Q: The target is a bacterial GAF domain-containing protein.

Target sequence: MTPEAIIEDRRFQETLDKIRKEEGYDFAAIAFYESNKPSSPIKWHYVSGNKNNRFKLIILRKGRGLAGTVMKTGKRMVIANVGLALGPEEKIDYPILLSESLTAVLAVPLWYKNQVYGVLLFGQRDGRPLPKIFDNDDIQRKFGIFNDDK

Starting minibinder: MKRELLEELRRYLEGASEEEYIAFLRRQADFEPTDEDADEDLGAFMALVDAALAGEPISYELLKRRGYRALEQ

A model of the two together, with the target as the first chain:
């Protein structure tokens, strides 16, 4: 069974919208692997608070950029100030930051059966700070299907 | 839509002044992609364009270089 077979579009979108608003983020998104192949690309499947639909053009690779690094390591990442942390050439590896004008981000792994299948991204614009960071298990419980395991 | 975008991009990269190229990029603010349009180089390029249009200090040379990369498909 693939991760795609257990995902319900409406539930993910509704939960994403709710968390974004409740936690005070300007933007939120979820990326998944496109297949179960070792070299599978990663795409953004759900967005909330987006300024445009450019996310549909974006393909990410495991180990590349914020989402790809989180997918590889299984550890959350934080960029408190994008403008200070990344130069223009480095931002190319993070196209969602560019297309959505994000100035701060939190990227959190989503686990299923001891594997990272997705990344949940939260972002702020205009220099707004990241709100309180919550525990991965709390995030996964809200989505239901990523509460697989200990 | 992706094909038409790439055809115009080539024309503007090959023959347009900086001012004409920037005007072309502004018109791409209305480009509505589908899931079938997904492309790593085009996606990165259009995100860079969006940042430049939003006022980020993106150089013309970086926009050109990445525009050419998007054409290499």
């Amino acid at each position: 069974m693939t991760p795609e077979a257990i995902i319900e579009d409406r539930r993910f979108q509704e939960t994403l919208d709710k968390i974004r608003k409740e936690e005070g983020y300007d933007f939120a998104a979820i990326a998944f692997y496109e297949s179960n192949k070792p070299s599978s690309p990663i795409k953004w499947h759900y967005v909330s608070g987006n300024k445009n639909n450019r996310f549909k053009l974006i393909i990410l690779r495991k180990g590349r950029g914020l989402a790809g690094t989180v997918m590889k390591t299984g550890k959350r990442m934080v960029i408190a100030n994008v403008g200070l942390a990344l130069g223009p050439e480095e931002k190319i590896d993070y196209p969602i930051l560019l297309s959505e004008s994000l100035t701060a981000v939190l990227a959190v792994p989503l686990w299923y059966k001891n594997q990272v299948y997705g990344v949940l991204l939260f972002g702020q614009r205009d220099g707004r700070p990241l709100p309180k960071i919550f525990d991965n298990d709390d995030i996964q419980r809200k989505f239901g299907i990523f509460n697989d395991d200990k | 839509m992706k094909r038409e975008l790439l055809e115009e991009l080539r024309r503007y990269l090959e023959g347009a002044s900086e001012e004409e190229y920037i005007a072309f990029l502004r018109r791409q603010a209305d480009f509505e992609p589908t899931d079938e349009d997904a492309d790593e180089d085009l996606g990165a390029f259009m995100a860079l364009v969006d940042a430049a249009l939003a006022g980020e200090p993106i150089s013309y040379e970086l926009l050109k270089r990445r525009g050419y990369r998007a054409l290499e498909q």

A: The structures and binding effects here are all model predictions, so experiments might show something different.

Q: The first variant has M to F at position 46 and Y to F at 60. Binder M46, in helix 3, rests against target L57; Y60, in helix 4, has no steady contact. Is this a worse binder?

A: No, it is predicted to bind better, and becomes the template for further substitutions. F46 lies against both target R54 and L57, while F60 stays off the interface. The ring plausibly covers that patch more fully, though neither substitution is tested alone.

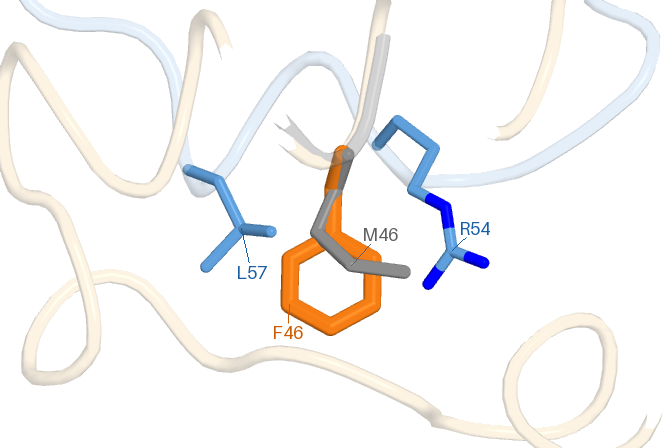
M to F at position 46 beside target R54 and L57, with the old side chain gray, the new one orange and target residues blue. These views use one predicted model apiece and draw its polar contacts as dashes; the description keeps to bonds found in a majority of the models.

Q: Next come A to I at 44 and L to M at 48, in helix 3. A44 grazes target I92 and P95; L48 grazes I92 and L98. Is this worth synthesizing for tighter binding?

A: No, it is expected to bind worse. Neither new residue keeps a steady contact, so these hydrophobic shapes may fit less well.

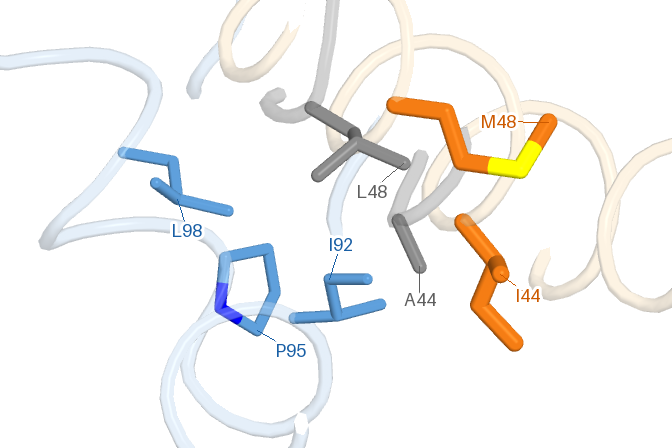
A to I at 44 and L to M at 48, with target I92, P95 and L98.

Q: Take Q to D at 28 and L to R at 62. Q28, in helix 2, hydrogen-bonds through its backbone to target R54; L62, in helix 4, contacts target E89 and I92. Does this strengthen, weaken or preserve binding?

A: Weakens it greatly, by prediction. No reliable bound arrangement emerges, so contacts cannot explain the loss.

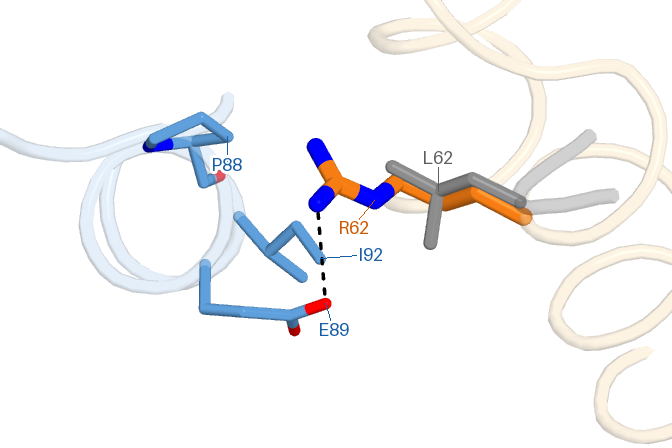
L to R at 62, with target P88, E89 and I92.

Q: In the binder's loop, D37 brushes target L57, and D39 forms a backbone-to-backbone hydrogen bond with it. True or false: D to E at both 37 and 39 would favor binding.

A: False; predicted binding falls sharply. E37 still brushes target L57, but E39 loses the hydrogen bond and only skims L57 and I59. Charge is conserved, so the extra length may unsettle the loop.

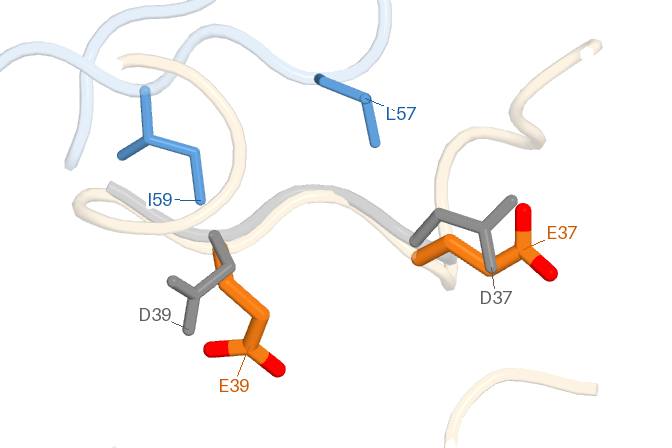
D to E at 37 and 39, with target L57 and I59.

Q: Is binding preserved with D to G at 37 and L to F at 48? The old residues lightly touch target L57, and I92 and L98, respectively.

A: No, it is predicted to be greatly reduced, with no dependable placement on the target. Glycine might loosen the loop, or phenylalanine crowd helix 3, but both ideas are conjecture.

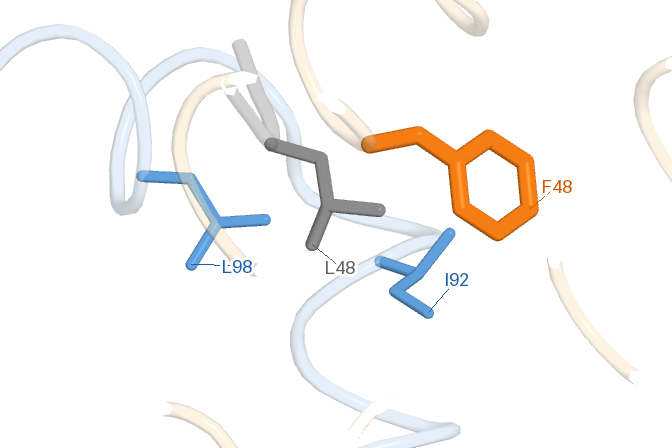
L to F at 48, with target I92 and L98.

Q: Loop residue D35 forms a salt bridge with target K43. D50, in helix 3, forms one with target R54 and touches S99. Is the binder worse after D to Y at 35 and D to Q at 50?

A: No, modelled binding is about the same, and the template stays. Y35 hydrogen-bonds to the backbone of target W44 and leans on K56; Q50 meets target N52 and S99. These contacts may offset the lost salt bridges.

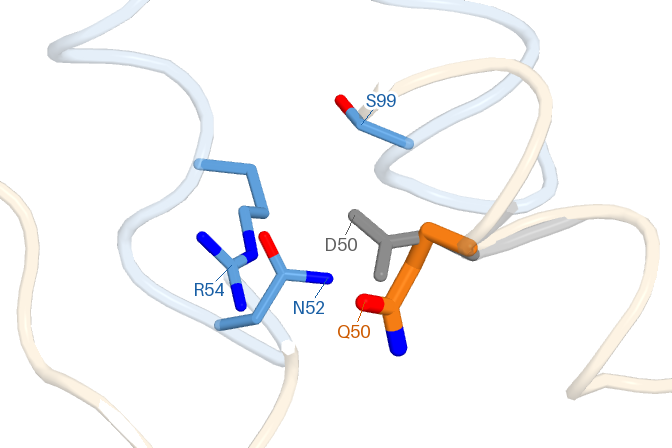
D to Q at 50, with target N52, R54 and S99.

Q: What about L to A at 62, trimming the leucine that sits against target E89 and I92? Is that worth synthesizing?

A: Yes, likely so: predicted binding improves, and this becomes the template. A62 only grazes target E89. Elsewhere, binder L42 gains target L57, and binder D35 switches its salt bridge from target K43 to K56. A smaller side chain may let the binder settle differently.

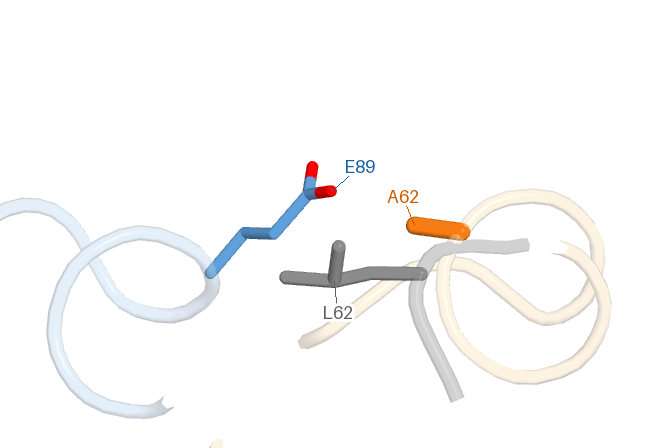
L to A at 62 near target E89, with the old binder laid onto the new pose.

Q: Binder R3, in a loop near the N terminus, has no steady target contact. What is your best estimate for R to K at 3: stronger, weaker or preserved binding?

A: Much weaker, by this prediction. K3 makes no steady contact either. Binder D35 loses target K56 and binder L42 loses target L57, but nothing at position 3 explains why.

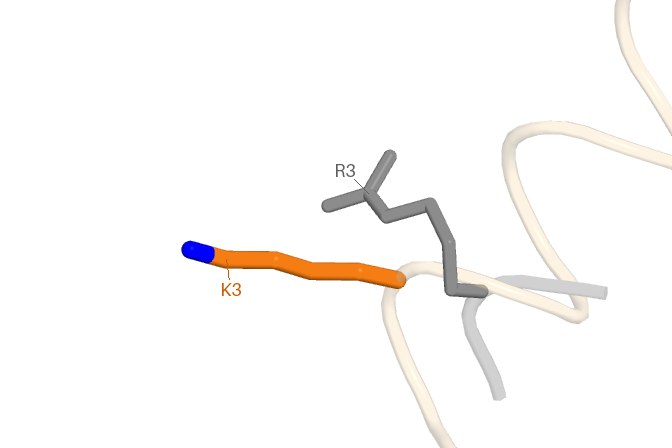
R to K at 3, with no target residue close enough to draw.

Q: D39 now only skims target L57 and I59, and A52, in helix 3, has no lasting contact. True or false: D to S at 39 with A to V at 52 would favor binding.

A: True, as computed, and both substitutions join the template. S39 skims the same residues and V52 stays off the target, so the contacts leave the gain unexplained.

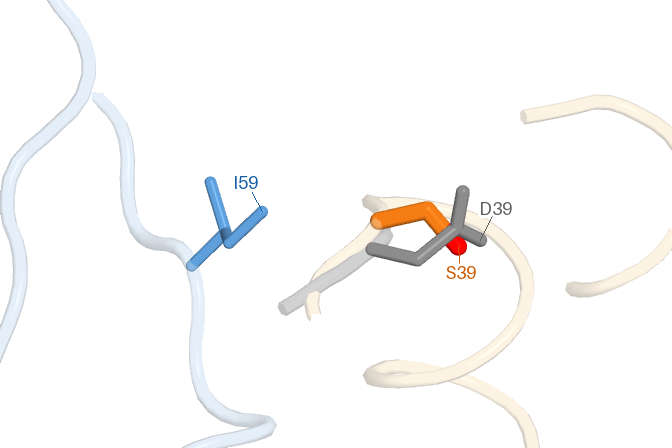
D to S at 39, with target I59.

Q: In the loop, D35 lies against target K56 and A38 against target I59. Is binding preserved with D to M at 35 and A to I at 38?

A: No, a large reduction is predicted. M35 has no steady partner, while I38 keeps target I59. Losing an acid beside a lysine could hurt, as could a branched side chain in this loop.

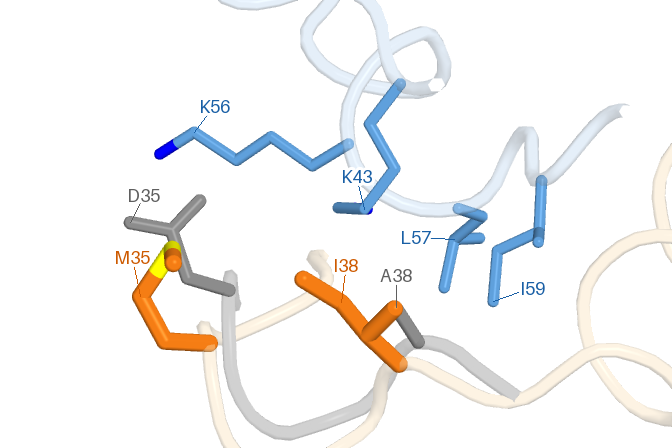
A to I at 38 and D to M at 35, with target K43, K56, L57 and I59.

Q: Binder P57, in the loop before helix 4, rests on target P88. Is the binder worse after P to I at 57?

A: No, it is expected to bind about the same, and the template keeps proline. Isoleucine only brushes target P88, suggesting that this particular contact matters little.

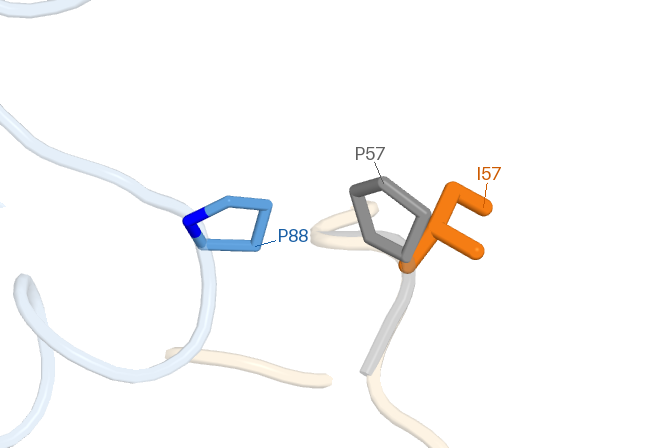
P to I at 57, with target P88.

Q: In helix 3, L48 grazes target I92 and L53 grazes target R54. Is L to S at 48 with L to K at 53 worth making for tighter binding?

A: No, it is predicted to bind far worse. S48 still grazes target I92, and K53 has no stable contact. So little direct contact is lost that the leucines may mainly support the binder's own fold.

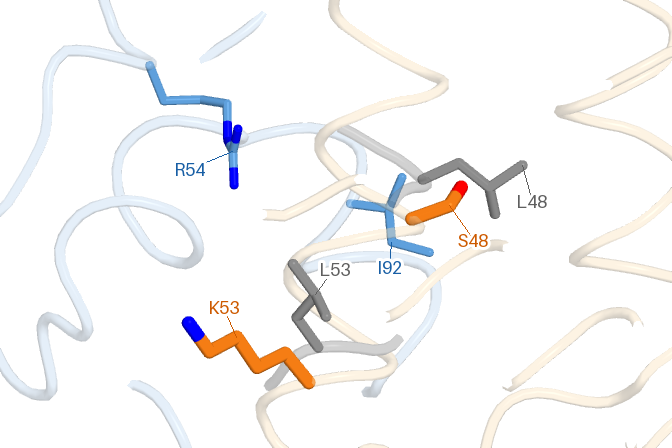
L to S at 48 and L to K at 53, with target R54 and I92.

Q: A51, in helix 3, nestles against target I92 and L98; R69, in helix 4, has no steady partner. Would A to V at 51 with R to E at 69 strengthen, weaken or preserve binding?

A: Preserve it, by this prediction, leaving the template unchanged. V51 keeps both contacts and E69 makes none. This hydrophobic patch seems to tolerate a slightly larger nonpolar group.

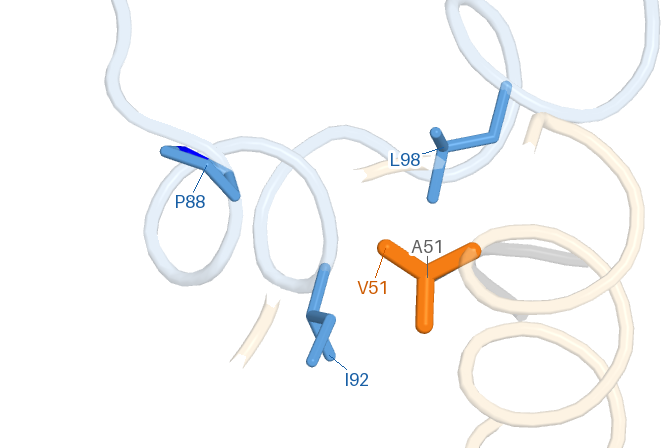
A to V at 51, with target P88, I92 and L98.

Q: Loop residue T34 brushes target K56, and F46 covers target R54 and L57. True or false: T to I at 34 with F to S at 46 would favor binding.

A: False; it is computed to disfavor binding strongly. I34 has no steady contact, and S46 scarcely reaches either of the ring's partners. Losing the aromatic surface is the likelier cause, though it is not isolated.

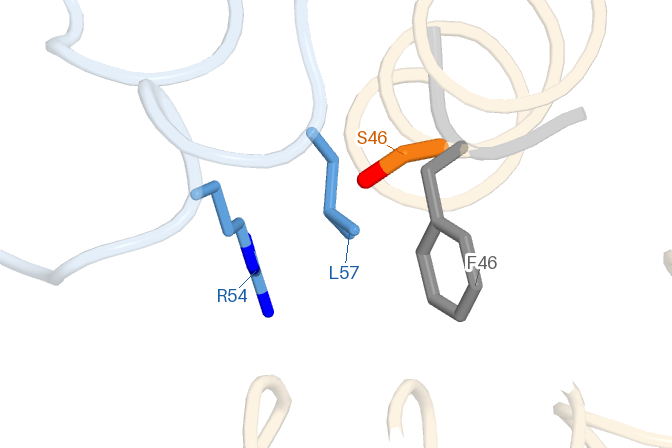
F to S at 46, with target R54 and L57.

Q: G43, in helix 3, just touches target L57. Is binding preserved with G to V at 43?

A: No, modelled binding is reduced, even though V43 contacts target L57, I58, I59 and P95. The helix probably needs to approach closely here, and valine may act as a wedge.

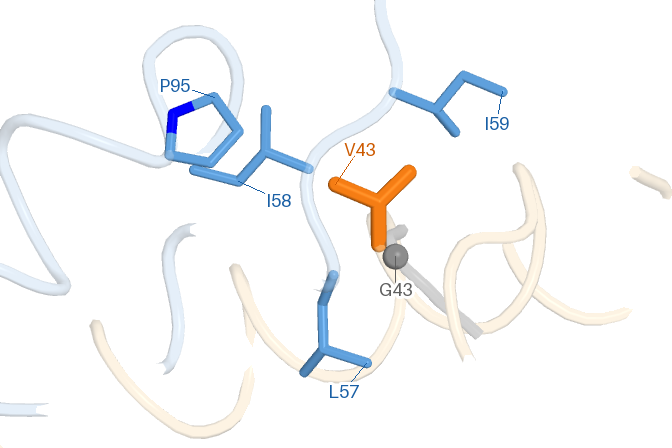
G to V at 43, with target L57, I58, I59 and P95.

Q: Loop residue F31 lies on target L57. D50 has its salt bridge to target R54 and touches L98 and S99. Is the binder worse after F to Y at 31 and D to L at 50?

A: Yes, it is predicted to bind worse. Y31 keeps its contact, while L50 adds target L57 and I58 but gives up the salt bridge. Nonpolar contact may not repay that loss. The loop contacts also shift, bringing binder D35 near the like-charged target E34.

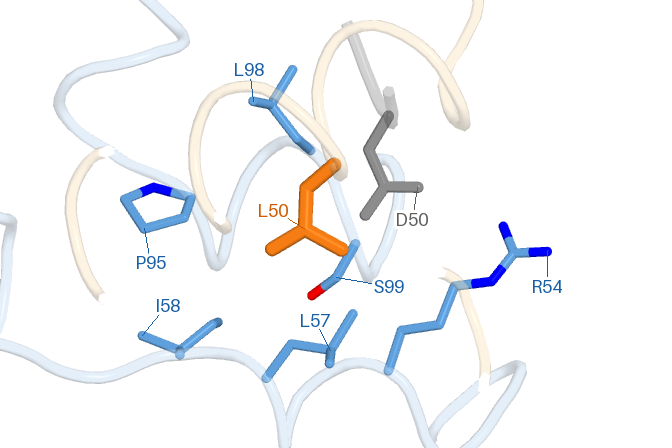
D to L at 50, with target R54, L57, I58, P95, L98 and S99.

Q: A29, in helix 2, skims target R54, and A38 sits on target I59. Is A to E at 29 with A to V at 38 worth synthesizing?

A: No, weaker binding is expected. The E29 backbone hydrogen-bonds to target R54 and V38 adds target K43, but binder D35 loses target K56. As with isoleucine, branching at 38 may displace the loop.

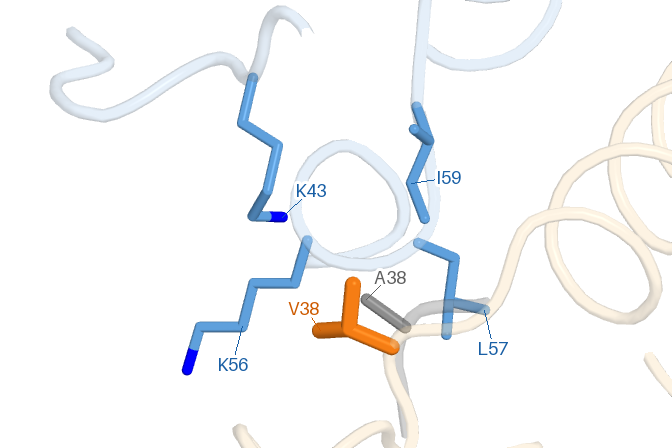
A to V at 38, with target K43, K56, L57 and I59.

Q: Consider A to Y at 51 and R to H at 66. A51 meets target I92 and L98; R66, in helix 4, forms salt bridges with target E89 and D93 and touches I92. Is binding strengthened, weakened or preserved?

A: Weakened, by this prediction. Y51 keeps target L98 but trades I92 for P88, hydrogen-bonding to its backbone. H66 keeps target I92 and hydrogen-bonds to E89, without the salt bridges. Binder residues 56 to 58 lose target P88, so both crowding and lost charge may contribute.

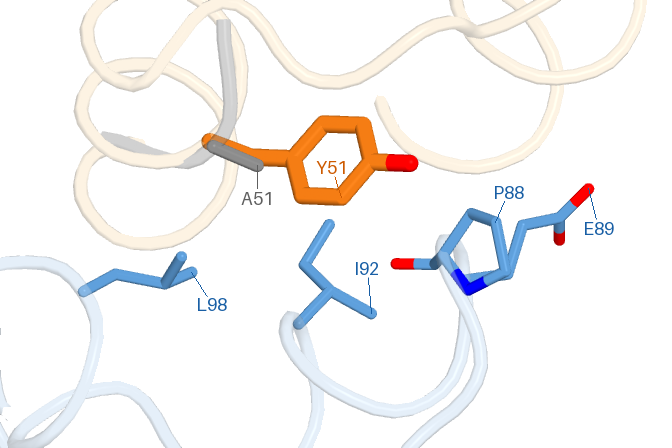
A to Y at 51, with target P88, E89, I92 and L98.

Q: True or false: A to K at 51 alone, replacing that alanine against target I92 and L98, would favor binding.

A: False; predicted binding is far worse. K51 keeps target I92 and hydrogen-bonds to the backbone of P88, but loses L98. Binder E56 and I58 also lose target P88. A long, charged side chain seems ill suited to this compact hydrophobic site.

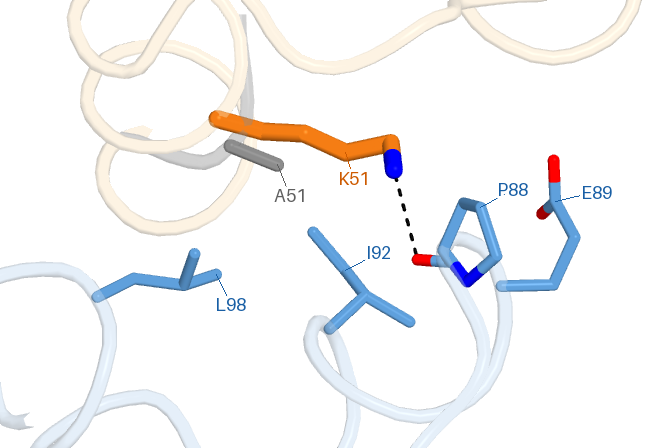
A to K at 51, with target P88, E89, I92 and L98.

Q: Which design is best overall?

A: The one with D to S at 39, M to F at 46, A to V at 52, Y to F at 60 and L to A at 62. It is predicted to bind far better than the start, with a confidently modelled interface.

Final sequence: MKRELLEELRRYLEGASEEEYIAFLRRQADFEPTDEDASEDLGAFFALVDAVLAGEPISFEALKRRGYRALEQ

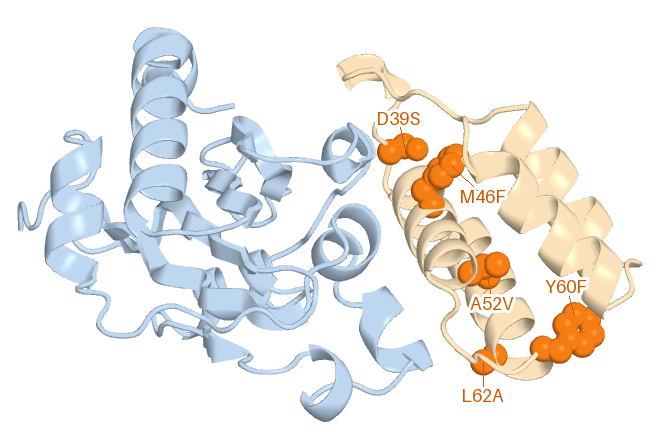
The final complex, with the target pale blue, the binder pale orange and side chains that differ from the start as orange spheres.

Q: What does this target want from a binder?

A: The predictions favor nonpolar cover for target L57, supplied by binder F31, P33, L42 and an aromatic F46 that also reaches target R54. A second patch, around target P88, I92 and L98, takes binder I58 and a small nonpolar residue at 51. Complementary charges surround these patches: binder E40 pairs with target R61, binder D50 with target R54, binder E56 with target K91, and binder R65 and R66 with target E89, with R66 also reaching target D93.

They also favor staying small, with glycine at 43, alanine at 62 and probably alanine at 38, since extra contacts need not improve modelled binding. They disfavor lysine at 51 and, for unclear reasons, at 3. Paired substitutions argue more tentatively against tyrosine at 51, lengthening the loop acids at 37 and 39, or giving up F46, L48 or R66.